# An antibody Fv interface with a Lachnospiraceae phage tail protein

## The starting design and its site

The starting design is an antibody Fv that sits against a surface of helices and loops on a phage tail protein from Lachnospiraceae. All structures and binding outcomes described here are computed predictions, not measurements.

Target sequence: MAKVYKTKSGDTWDIVAKEVYGDELYTSFLMGNNQKYLDYFIFPEGLLLEIQDKPDNDDDFLPDWRR

Starting design: VH: QVQLVQSGAEVKKPGSSVKVSCRASGGSFDGYLISWVRQAPGQGLEWMGGILNYYSYPHYAQKFQGRVTITADASTSTAYMELSSLRSEDTAVYYCARRGLGGSYYPHGPPPYGHYWGQGTLVTVSS VL: AIRMTQSPSSVSASVGDRVTITCRASQSIDDSLAWYQQKPGKAPKLLIYSASNLQSGVPSRFSGSGSGTDFTLTISSLQPEDFATYYCQQSGYLPRTFGPGTKVDIK

Here is the predicted structure of the unmutated complex.
């Protein structure tokens, strides 16, 4: 079930990954599911990030382009 | 003010490699997406790939996968694009571009896109 | 990869004319579209980001509209410095892709 995270001013990809997945190791998974926002390093307030369900194992949260 | 300065023009033989540099001055390099775009004579713009250096996150267009390597060195504020197995159709001007802003804690700061292009590097591949 | 098309491929126009350029994506990219201007021998210059937002320093005669698959760049009153080639670019998906360009020439 996909959810949406609304960014806060000052968020970064790794901060959001920790917030929504509990672990910064999911940063590349989050980035891969939100390719339209890859131009951002520090987020402004109010962007809507798609939050896909946590993968079942380590290989699943490495996007294909990272392998 | 940020400026992107690229290495000079190159003439290469088919089958060789070229490595173009892109040095950022007047600002931070970390946290910015550095993209590489080329333009063959009389043709349109073609996106090759890019890198988010802070996250070690390179990505490439499939057309160039296996021939292009994009890297960055934060200590020198320089990004690199290396294209191997050159062919005559690789003759083009190669641009680096920095897209995105560092985020802003300031309301009404600059738009979310900082947008800077290097001056371009002509690479000529001739037999 | 998402294919981008532009129409027309070229247009001849006079100073003061209203010029409209369209861009179409092969699948929805929401509002993740940018417009660039390029003059011969120069790097491209960003005009419009996120379909409709005017980049800082760009004259207000430039405007963008559209969402999903169909997008428009409008120059309300063409000026001598606007004769250039215009490209759309989608940034919703990797790889990023450009349209083929629209050349705006003086008549």
């Amino acid at each position: 079930m996909a959810k949406v995270y609304k960014t806060k001013s000052g968020d970064t990809w790794d901060i959001v990954a920790k917030e929504v997945y509990g672990d910064e190791l999911y940063t590349s998974f989050l980035m891969g599911n939100n390719q339209k926002y890859l131009d951002y390093f520090i987020f402004p307030e109010g962007l809507l990030l798609e939050i896909q369900d946590k993968p079942d194992n380590d290989d699943d949260f490495l996007p294909d382009w990272r392998r | 003010q940020v400026q992107l300065v690229q290495s000079g023009a190159e003439v290469k033989k088919p089958g060789s490699s070229v490595k173009v540099s892109c040095r950022a001055s007047g600002g931070s390099f970390d946290g910015y997406l550095i993209s590489w775009v080329r333009q063959a004579p009389g043709q349109g713009l073609e996106w090759m790939g890019g890198i988010l250096n802070y996250y070690s996150y390179p990505h490439y267009a499939q057309k160039f996968q296996g021939r292009v390597t994009i890297t960055a060195d934060a200590s020198t504020s320089t990004a690199y694009m290396e294209l191997s197995s050159l062919r005559s159709e690789d003759t083009a001007v190669y641009y680096c571009a920095r897209r995105g802003l560092g985020g802003s804690y300031y309301p009404h700061g600059p738009p979310p896109y900082g947008h800077y292009w290097g001056q371009g590097t002509l690479v000529t591949v001739s037999s | 990869a998402i294919r981008m098309t532009q129409s027309p491929s070229s247009v001849s126009a006079s100073v003061g004319d209203r010029v409209t350029i369209t861009c179409r994506a092969s699948q929805s990219i929401d509002d993740s579209l940018a417009w660039y201007q390029q003059k011969p021998g120069k790097a491209p210059k960003l005009l419009i980001y996120s379909a409709s937002n005017l980049q800082s320093g760009v004259p207000s005669r430039f405007s963008g509209s559209g969402s999903g698959t169909d997008f428009t760049l409008t120059i309300s009153s063409l000026q001598p410095e606007d004769f250039a080639t215009y490209y759309c670019q989608q940034s919703g998906y990797l790889p990023r892709t450009f349209g083929p360009g629209t050349k705006v020439d003086i008549k």

Numbering is sequential along each chain and follows no antibody scheme. Binder residues are marked VH or VL, and unmarked residues belong to the target.

In CDR-H2, VH Tyr55 lies against Trp13, Asp14, Thr27, Met31 and Phe41, and hydrogen bonds to Asp14 and the Trp13 backbone. Around it, VH Leu52 meets Leu38, VH Tyr54 meets Phe41, and VH Tyr57 touches Met31, Leu38 and Trp65. In CDR-H3, VH Arg99 forms a salt bridge with Asp39, and VH Gly103 pairs its backbone with that of Ile42.

On the light chain, VL Asp30 forms a salt bridge with Lys36, whose backbone bonds to that of VL Gly92. VL Leu94 rests against Gln35 and Leu38, and both its backbone and VL Arg96 hydrogen bond with Gln35.

Each candidate is made from, and compared with, the best design so far, called the reference.

## CDR-H3 and the target loop around Ile42

With VH p.Gly103Met, the binder is expected to bind more tightly than the starting design. Glycine offers only its backbone hydrogen bond to Ile42. Methionine keeps that bond and lays a flexible, nonpolar side chain across Ser9, Ile42, Phe43 and Pro44, a largely hydrophobic patch whose burial probably explains the gain. Elsewhere, VH Leu101 gains a backbone bond with Asp39, while VH Tyr57 leaves Leu38 and bonds to the Gly32 backbone. This candidate becomes the reference.

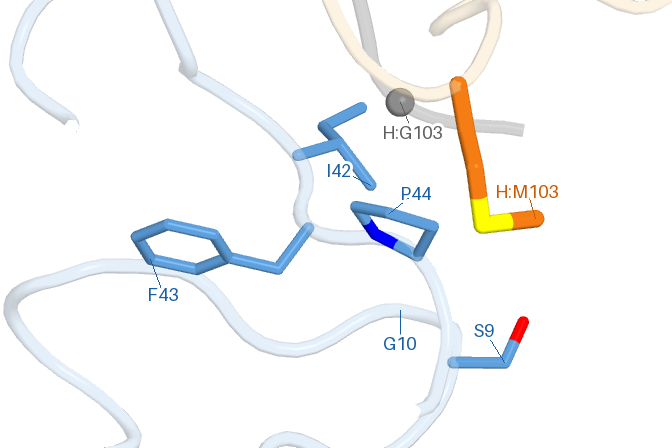
VH p.Gly103Met, with the old residue in gray, the new side chain in orange, and target Ser9, Gly10, Ile42, Phe43 and Pro44 in blue. These views use one predicted model apiece and draw its polar contacts as dashes; the text counts only contacts that most of the models share.

Against the target, the VH p.Tyr105Ser form is predicted to perform worse than the reference. The tyrosine only grazes Ile42, and serine makes no lasting contact. VH Arg99 gains packing against Asp39, but VH Met103 loses Pro44. The aromatic ring may therefore help to shape CDR-H3, despite its little direct contact.

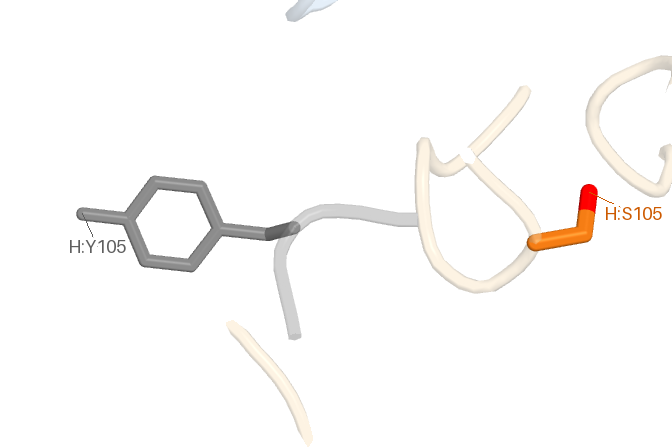
VH p.Tyr105Ser, with the old binder overlaid on the new pose and no target residue near enough to draw.

## CDR-H1 and CDR-H2 against Met31, Leu38 and Phe41

VH p.Gly31Asn in CDR-H1, when compared with the reference, produces much looser predicted binding. Glycine lies at the fringe of Tyr40 and Phe41, whereas asparagine packs directly against Phe41. VH Tyr57 also reaches Trp65, and VH Arg99 packs against Asp39. However, VH Tyr32 loses Phe41, VH Leu52 loses Leu38, and VH Tyr57 loses its bond to Gly32. The added side chain appears to displace better placed neighbours.

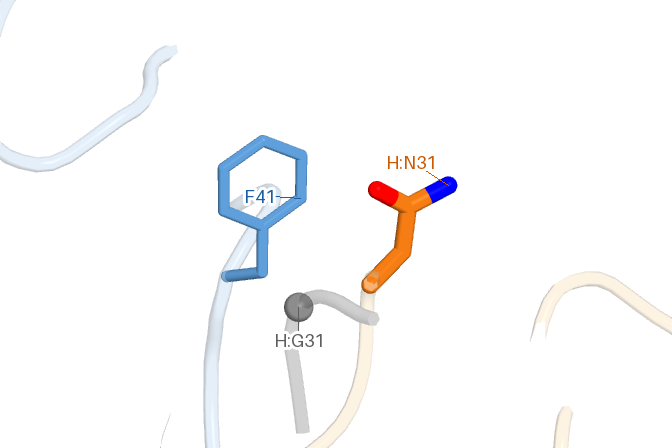
VH p.Gly31Asn beside target Phe41, with the old binder overlaid on the new pose.

VH p.Leu52Pro is flagged for a large predicted loss of affinity. In the reference, this CDR-H2 leucine covers the nonpolar side chains of Met31 and Leu38. The proline candidate cannot be placed reliably on the target, so its contacts are unknown. Proline has less reach, restricts the backbone and lacks an amide hydrogen, any of which could disturb the loop.

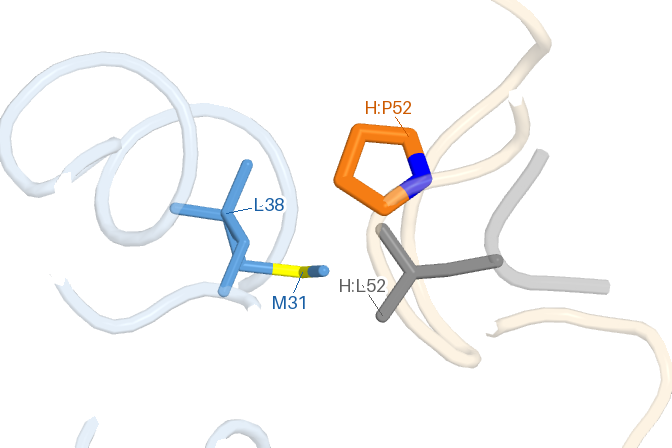
VH p.Leu52Pro overlaid on the earlier design's pose, with target Met31 and Leu38.

With VH p.Tyr55Asn, the binder is expected to bind far less tightly. Tyrosine spans Trp13, Asp14, Thr27, Met31 and Phe41 and hydrogen bonds to Asp14, while the asparagine candidate yields no dependable binding arrangement. Asparagine can form hydrogen bonds, but it is probably too short and polar to fill this site and reach the same partner.

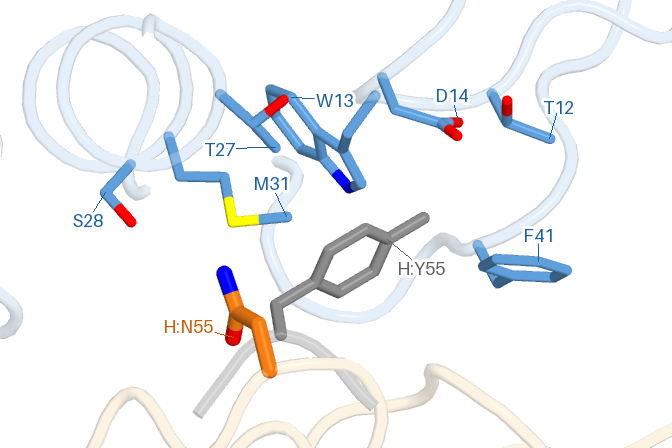
VH p.Tyr55Asn among target residues including Trp13, Asp14, Thr27, Met31 and Phe41.

The VH p.Tyr57Leu form performs far worse than the reference in the prediction. Tyrosine lies along a target helix, touching Ser28 and Met31 and bonding to the Gly32 backbone. Leucine retains only Met31 and has no hydroxyl, which suggests that nonpolar bulk alone is insufficient here.

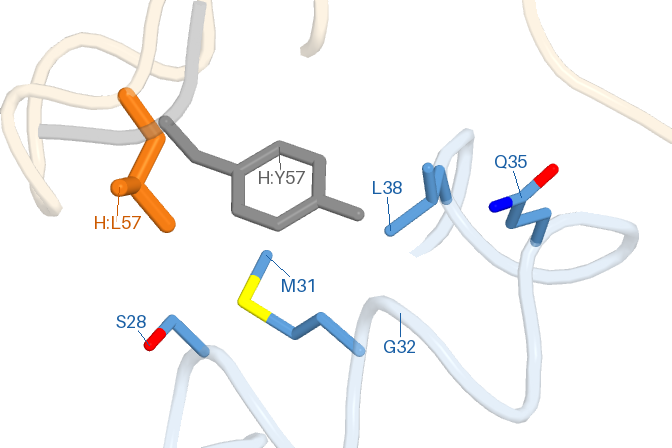
VH p.Tyr57Leu with target Ser28, Met31, Gly32, Gln35 and Leu38.

VH p.Leu33Arg in CDR-H1 produces much looser modelled binding than the reference. Neither residue engages the target much: leucine brushes Leu38, and arginine brushes Phe41. The losses appear nearby, where VH Tyr32 leaves Phe41 and VH Tyr57 no longer bonds to Gly32. A long, charged side chain may be hard to accommodate beside this hydrophobic surface.

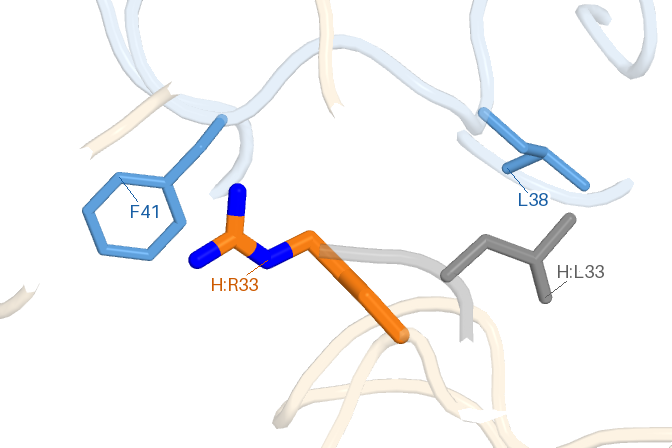
VH p.Leu33Arg with target Leu38 and Phe41.

VH p.Leu52Ile is flagged for a predicted gain in affinity. Leucine touches Met31 and Leu38, whereas isoleucine keeps only Leu38, and VH Arg99 adds packing against Asp39. These contacts do not clearly explain the gain. One possibility is that branching closer to the backbone steadies CDR-H2 while keeping the position nonpolar. This candidate, VH p.Leu52Ile/p.Gly103Met relative to the start, becomes the reference.

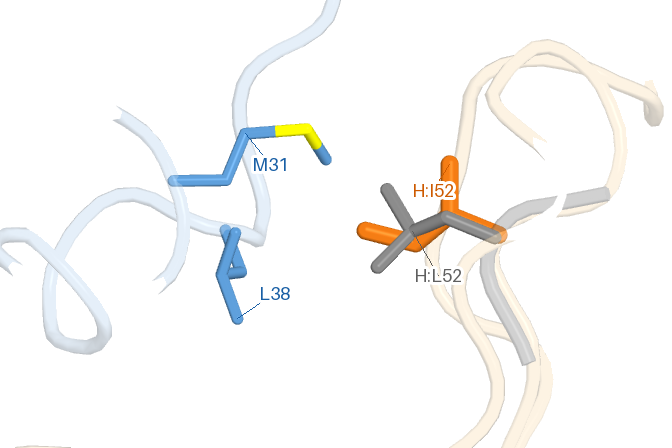
VH p.Leu52Ile with target Met31 and Leu38.

With VH p.Tyr57Gln, binding is expected to be much weaker than for the new reference. Glutamine hydrogen bonds to Ser28 but gives up the tyrosine's packing against Ser28 and Met31 and its bond to Gly32. In CDR-H1, VH Asp30 now reaches Phe41, and VH Tyr32 reaches Asp39 and Tyr40. These additions apparently cannot make up for the ring's fit along the helix.

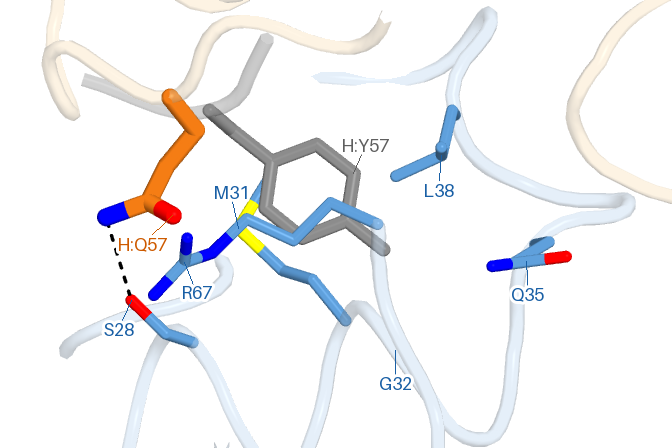
VH p.Tyr57Gln with target Ser28, Met31, Gly32, Gln35, Leu38 and Arg67.

Against the target, the VH p.Gly31Lys form is computed to perform far worse than the reference. Like asparagine, lysine turns a glancing approach to Phe41 into direct packing. This time the cost appears in CDR-H3, where VH Met103 loses Ser9, Phe43 and its backbone bond with Ile42. Both replacements gain Phe41 while weakening other contacts, suggesting that the fit depends on glycine's small size or backbone freedom.

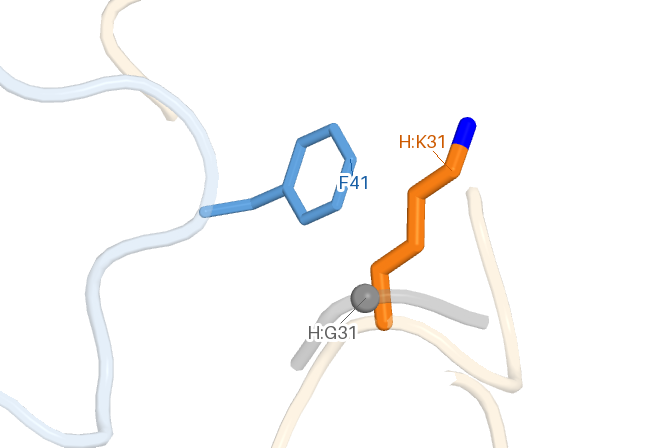
VH p.Gly31Lys beside target Phe41.

VH p.Ser56Gly, compared with the reference, produces much looser predicted binding. Neither residue holds a contact with the target, yet the flanking tyrosines are affected: VH Tyr55 loses Phe41, and VH Tyr57 loses Met31 and the Gly32 bond. New contacts form near the target's C-terminus, where VH Tyr57 meets Arg66 and VH His59 packs and hydrogen bonds with Trp65. Serine probably supports a loop shape that the more flexible glycine does not maintain.

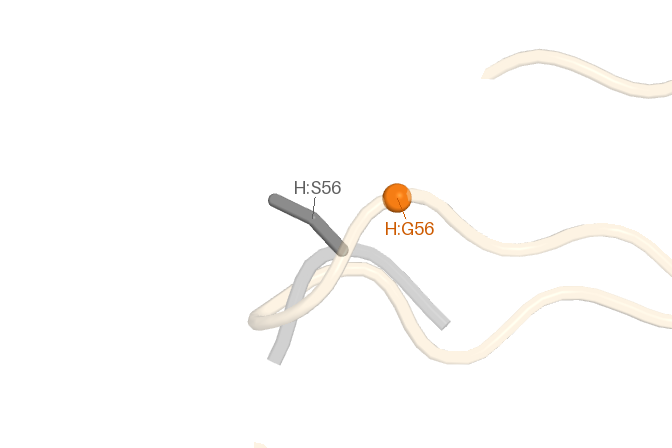
VH p.Ser56Gly, with no target residue near enough to draw.

## CDR-L3 at Gln35 and Leu38

VL p.Leu94Arg is flagged for a large computed loss of affinity. Leucine rests against Gln35 and Leu38 and bonds to Gln35 through its backbone. No trustworthy pose emerges with arginine, so the cause can only be inferred. The backbone bond remains chemically possible, but a longer, charged side chain is likely a poor partner for Leu38.

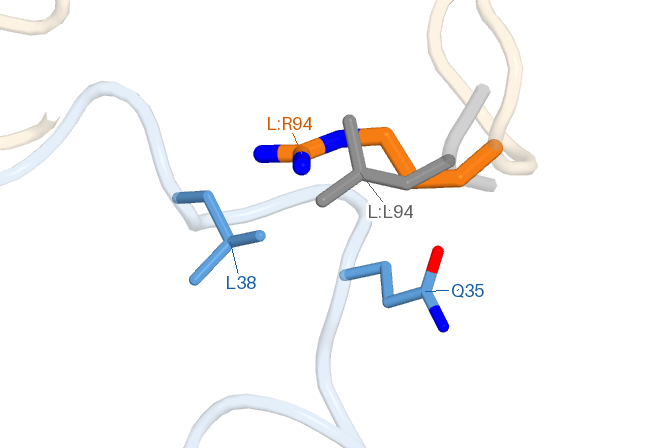
VL p.Leu94Arg with target Gln35 and Leu38.

## The CDR-H2 tyrosines and the target helices

With VH p.Tyr55Phe, the binder is expected to bind far less tightly, although only a hydroxyl is removed. The ring still meets Trp13, Thr27 and Met31, but the hydrogen bonds to Asp14 and the Trp13 backbone disappear, as does packing against Asp14 and Phe41. The binder shifts on the target, VH Tyr57 loses its Gly32 bond, and VH Leu101 loses its backbone bond and packing with Asp39. Together with the asparagine result, this implies that the site needs both the ring and its polar tip.

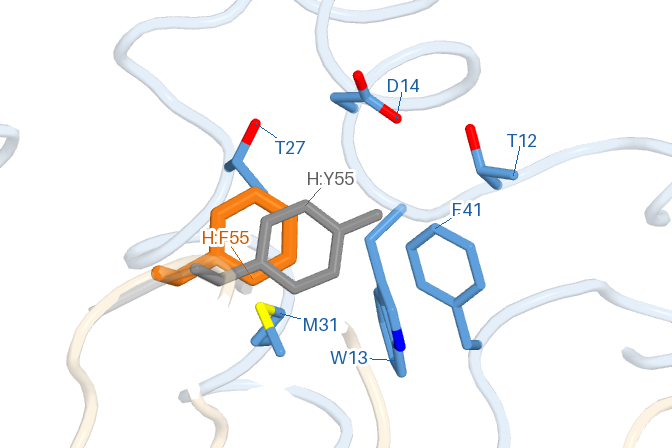
VH p.Tyr55Phe with target Thr12, Trp13, Asp14, Thr27, Met31 and Phe41.

The VH p.Tyr57Ile form is predicted to perform far worse than the reference. Isoleucine keeps Ser28 but loses Met31 and the Gly32 bond. The extra CDR-H1 contacts seen with glutamine return, again without rescuing the candidate. Like leucine, isoleucine seems able to cover only part of the surface that tyrosine spans.

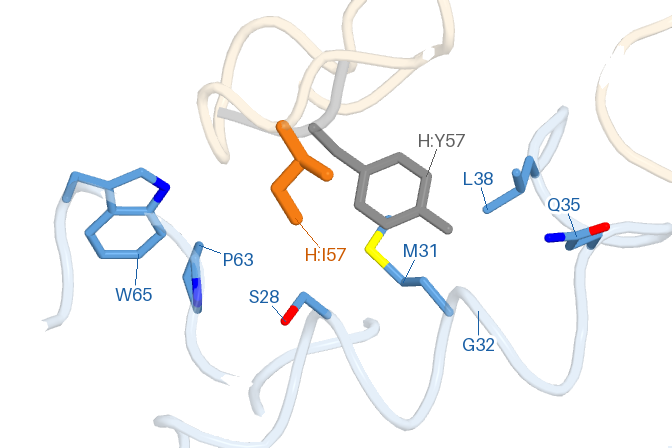
VH p.Tyr57Ile among target residues including Ser28, Met31, Gly32, Pro63 and Trp65.

VH p.Tyr57His produces much looser modelled binding than the reference. Histidine packs and hydrogen bonds with Ser28 and touches Trp65 and Arg66, but it holds neither Met31 nor Gly32. In addition, VH Tyr55 loses Phe41, VH Leu101 loses its bond with Asp39, and VH Met103 loses Ser9. A smaller, more polar ring appears to find different partners at a cost to the wider interface.

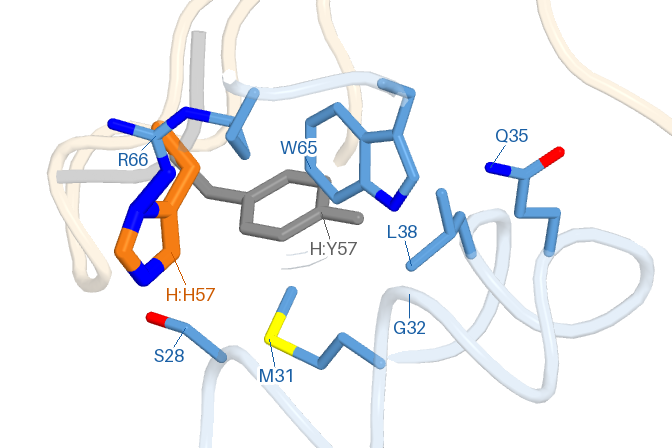
VH p.Tyr57His among target residues including Ser28, Met31, Gly32, Trp65 and Arg66.

VH p.Tyr57Gly is flagged for a steep drop in predicted affinity. The replacement removes the side chain that engages Ser28, Met31 and Gly32, and the candidate's position on the target is too uncertain to interpret. Lost packing is a plausible cause, perhaps compounded by a more mobile loop.

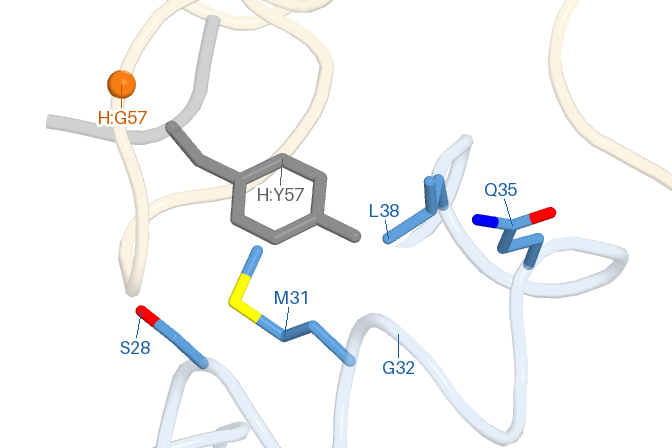
VH p.Tyr57Gly overlaid on the earlier design's pose, with target Ser28, Met31, Gly32, Gln35 and Leu38.

## The whole interface

The best design overall is VH p.Leu52Ile/p.Gly103Met, with VL unchanged. It is predicted to bind far better than the starting design, and its modelled interface is of moderate confidence.

Final design: VH: QVQLVQSGAEVKKPGSSVKVSCRASGGSFDGYLISWVRQAPGQGLEWMGGIINYYSYPHYAQKFQGRVTITADASTSTAYMELSSLRSEDTAVYYCARRGLGMSYYPHGPPPYGHYWGQGTLVTVSS VL: AIRMTQSPSSVSASVGDRVTITCRASQSIDDSLAWYQQKPGKAPKLLIYSASNLQSGVPSRFSGSGSGTDFTLTISSLQPEDFATYYCQQSGYLPRTFGPGTKVDIK

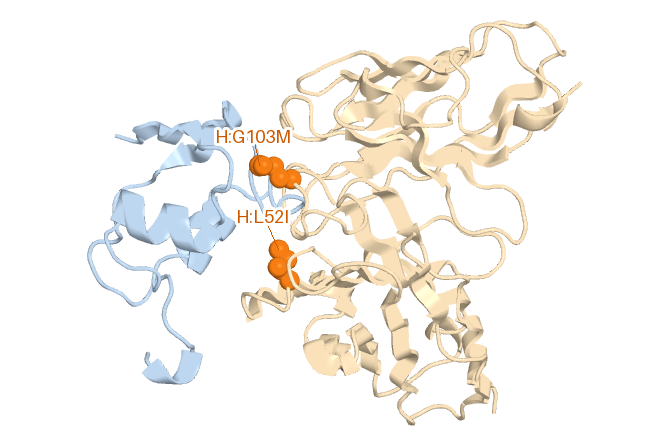
The final complex, with the target in pale blue, the binder in pale orange and the VH p.Leu52Ile/p.Gly103Met side chains as orange spheres.

The predictions favor tyrosines at VH positions 55 and 57, where each combines broad packing with hydrogen bonding: the first to Trp13 and Asp14, the second to Gly32. No replacement tried at either position comes close. They also favor nonpolar side chains on the target's hydrophobic loop residues, with VH Met103 across Ile42, Phe43 and Pro44, and VH Ile52 and VL Leu94 against Leu38.

Around these, VH Tyr32 and VH Tyr54 cover Phe41, VH Arg99 and VL Asp30 complement the charges of Asp39 and Lys36, and VH Leu101, VL Gly92 and VL Arg96 bond to the target backbone. These positions are not varied, so their individual contributions remain untested.

Residues with little or no direct contact also matter, and the predictions favor keeping VH Gly31, VH Leu33, VH Ser56 and VH Tyr105. They disfavor added bulk at VH position 31, arginine in place of the leucines near Leu38, proline at VH position 52, glycine at VH position 56, and loss of the ring or hydroxyl from the tyrosines facing the target helices.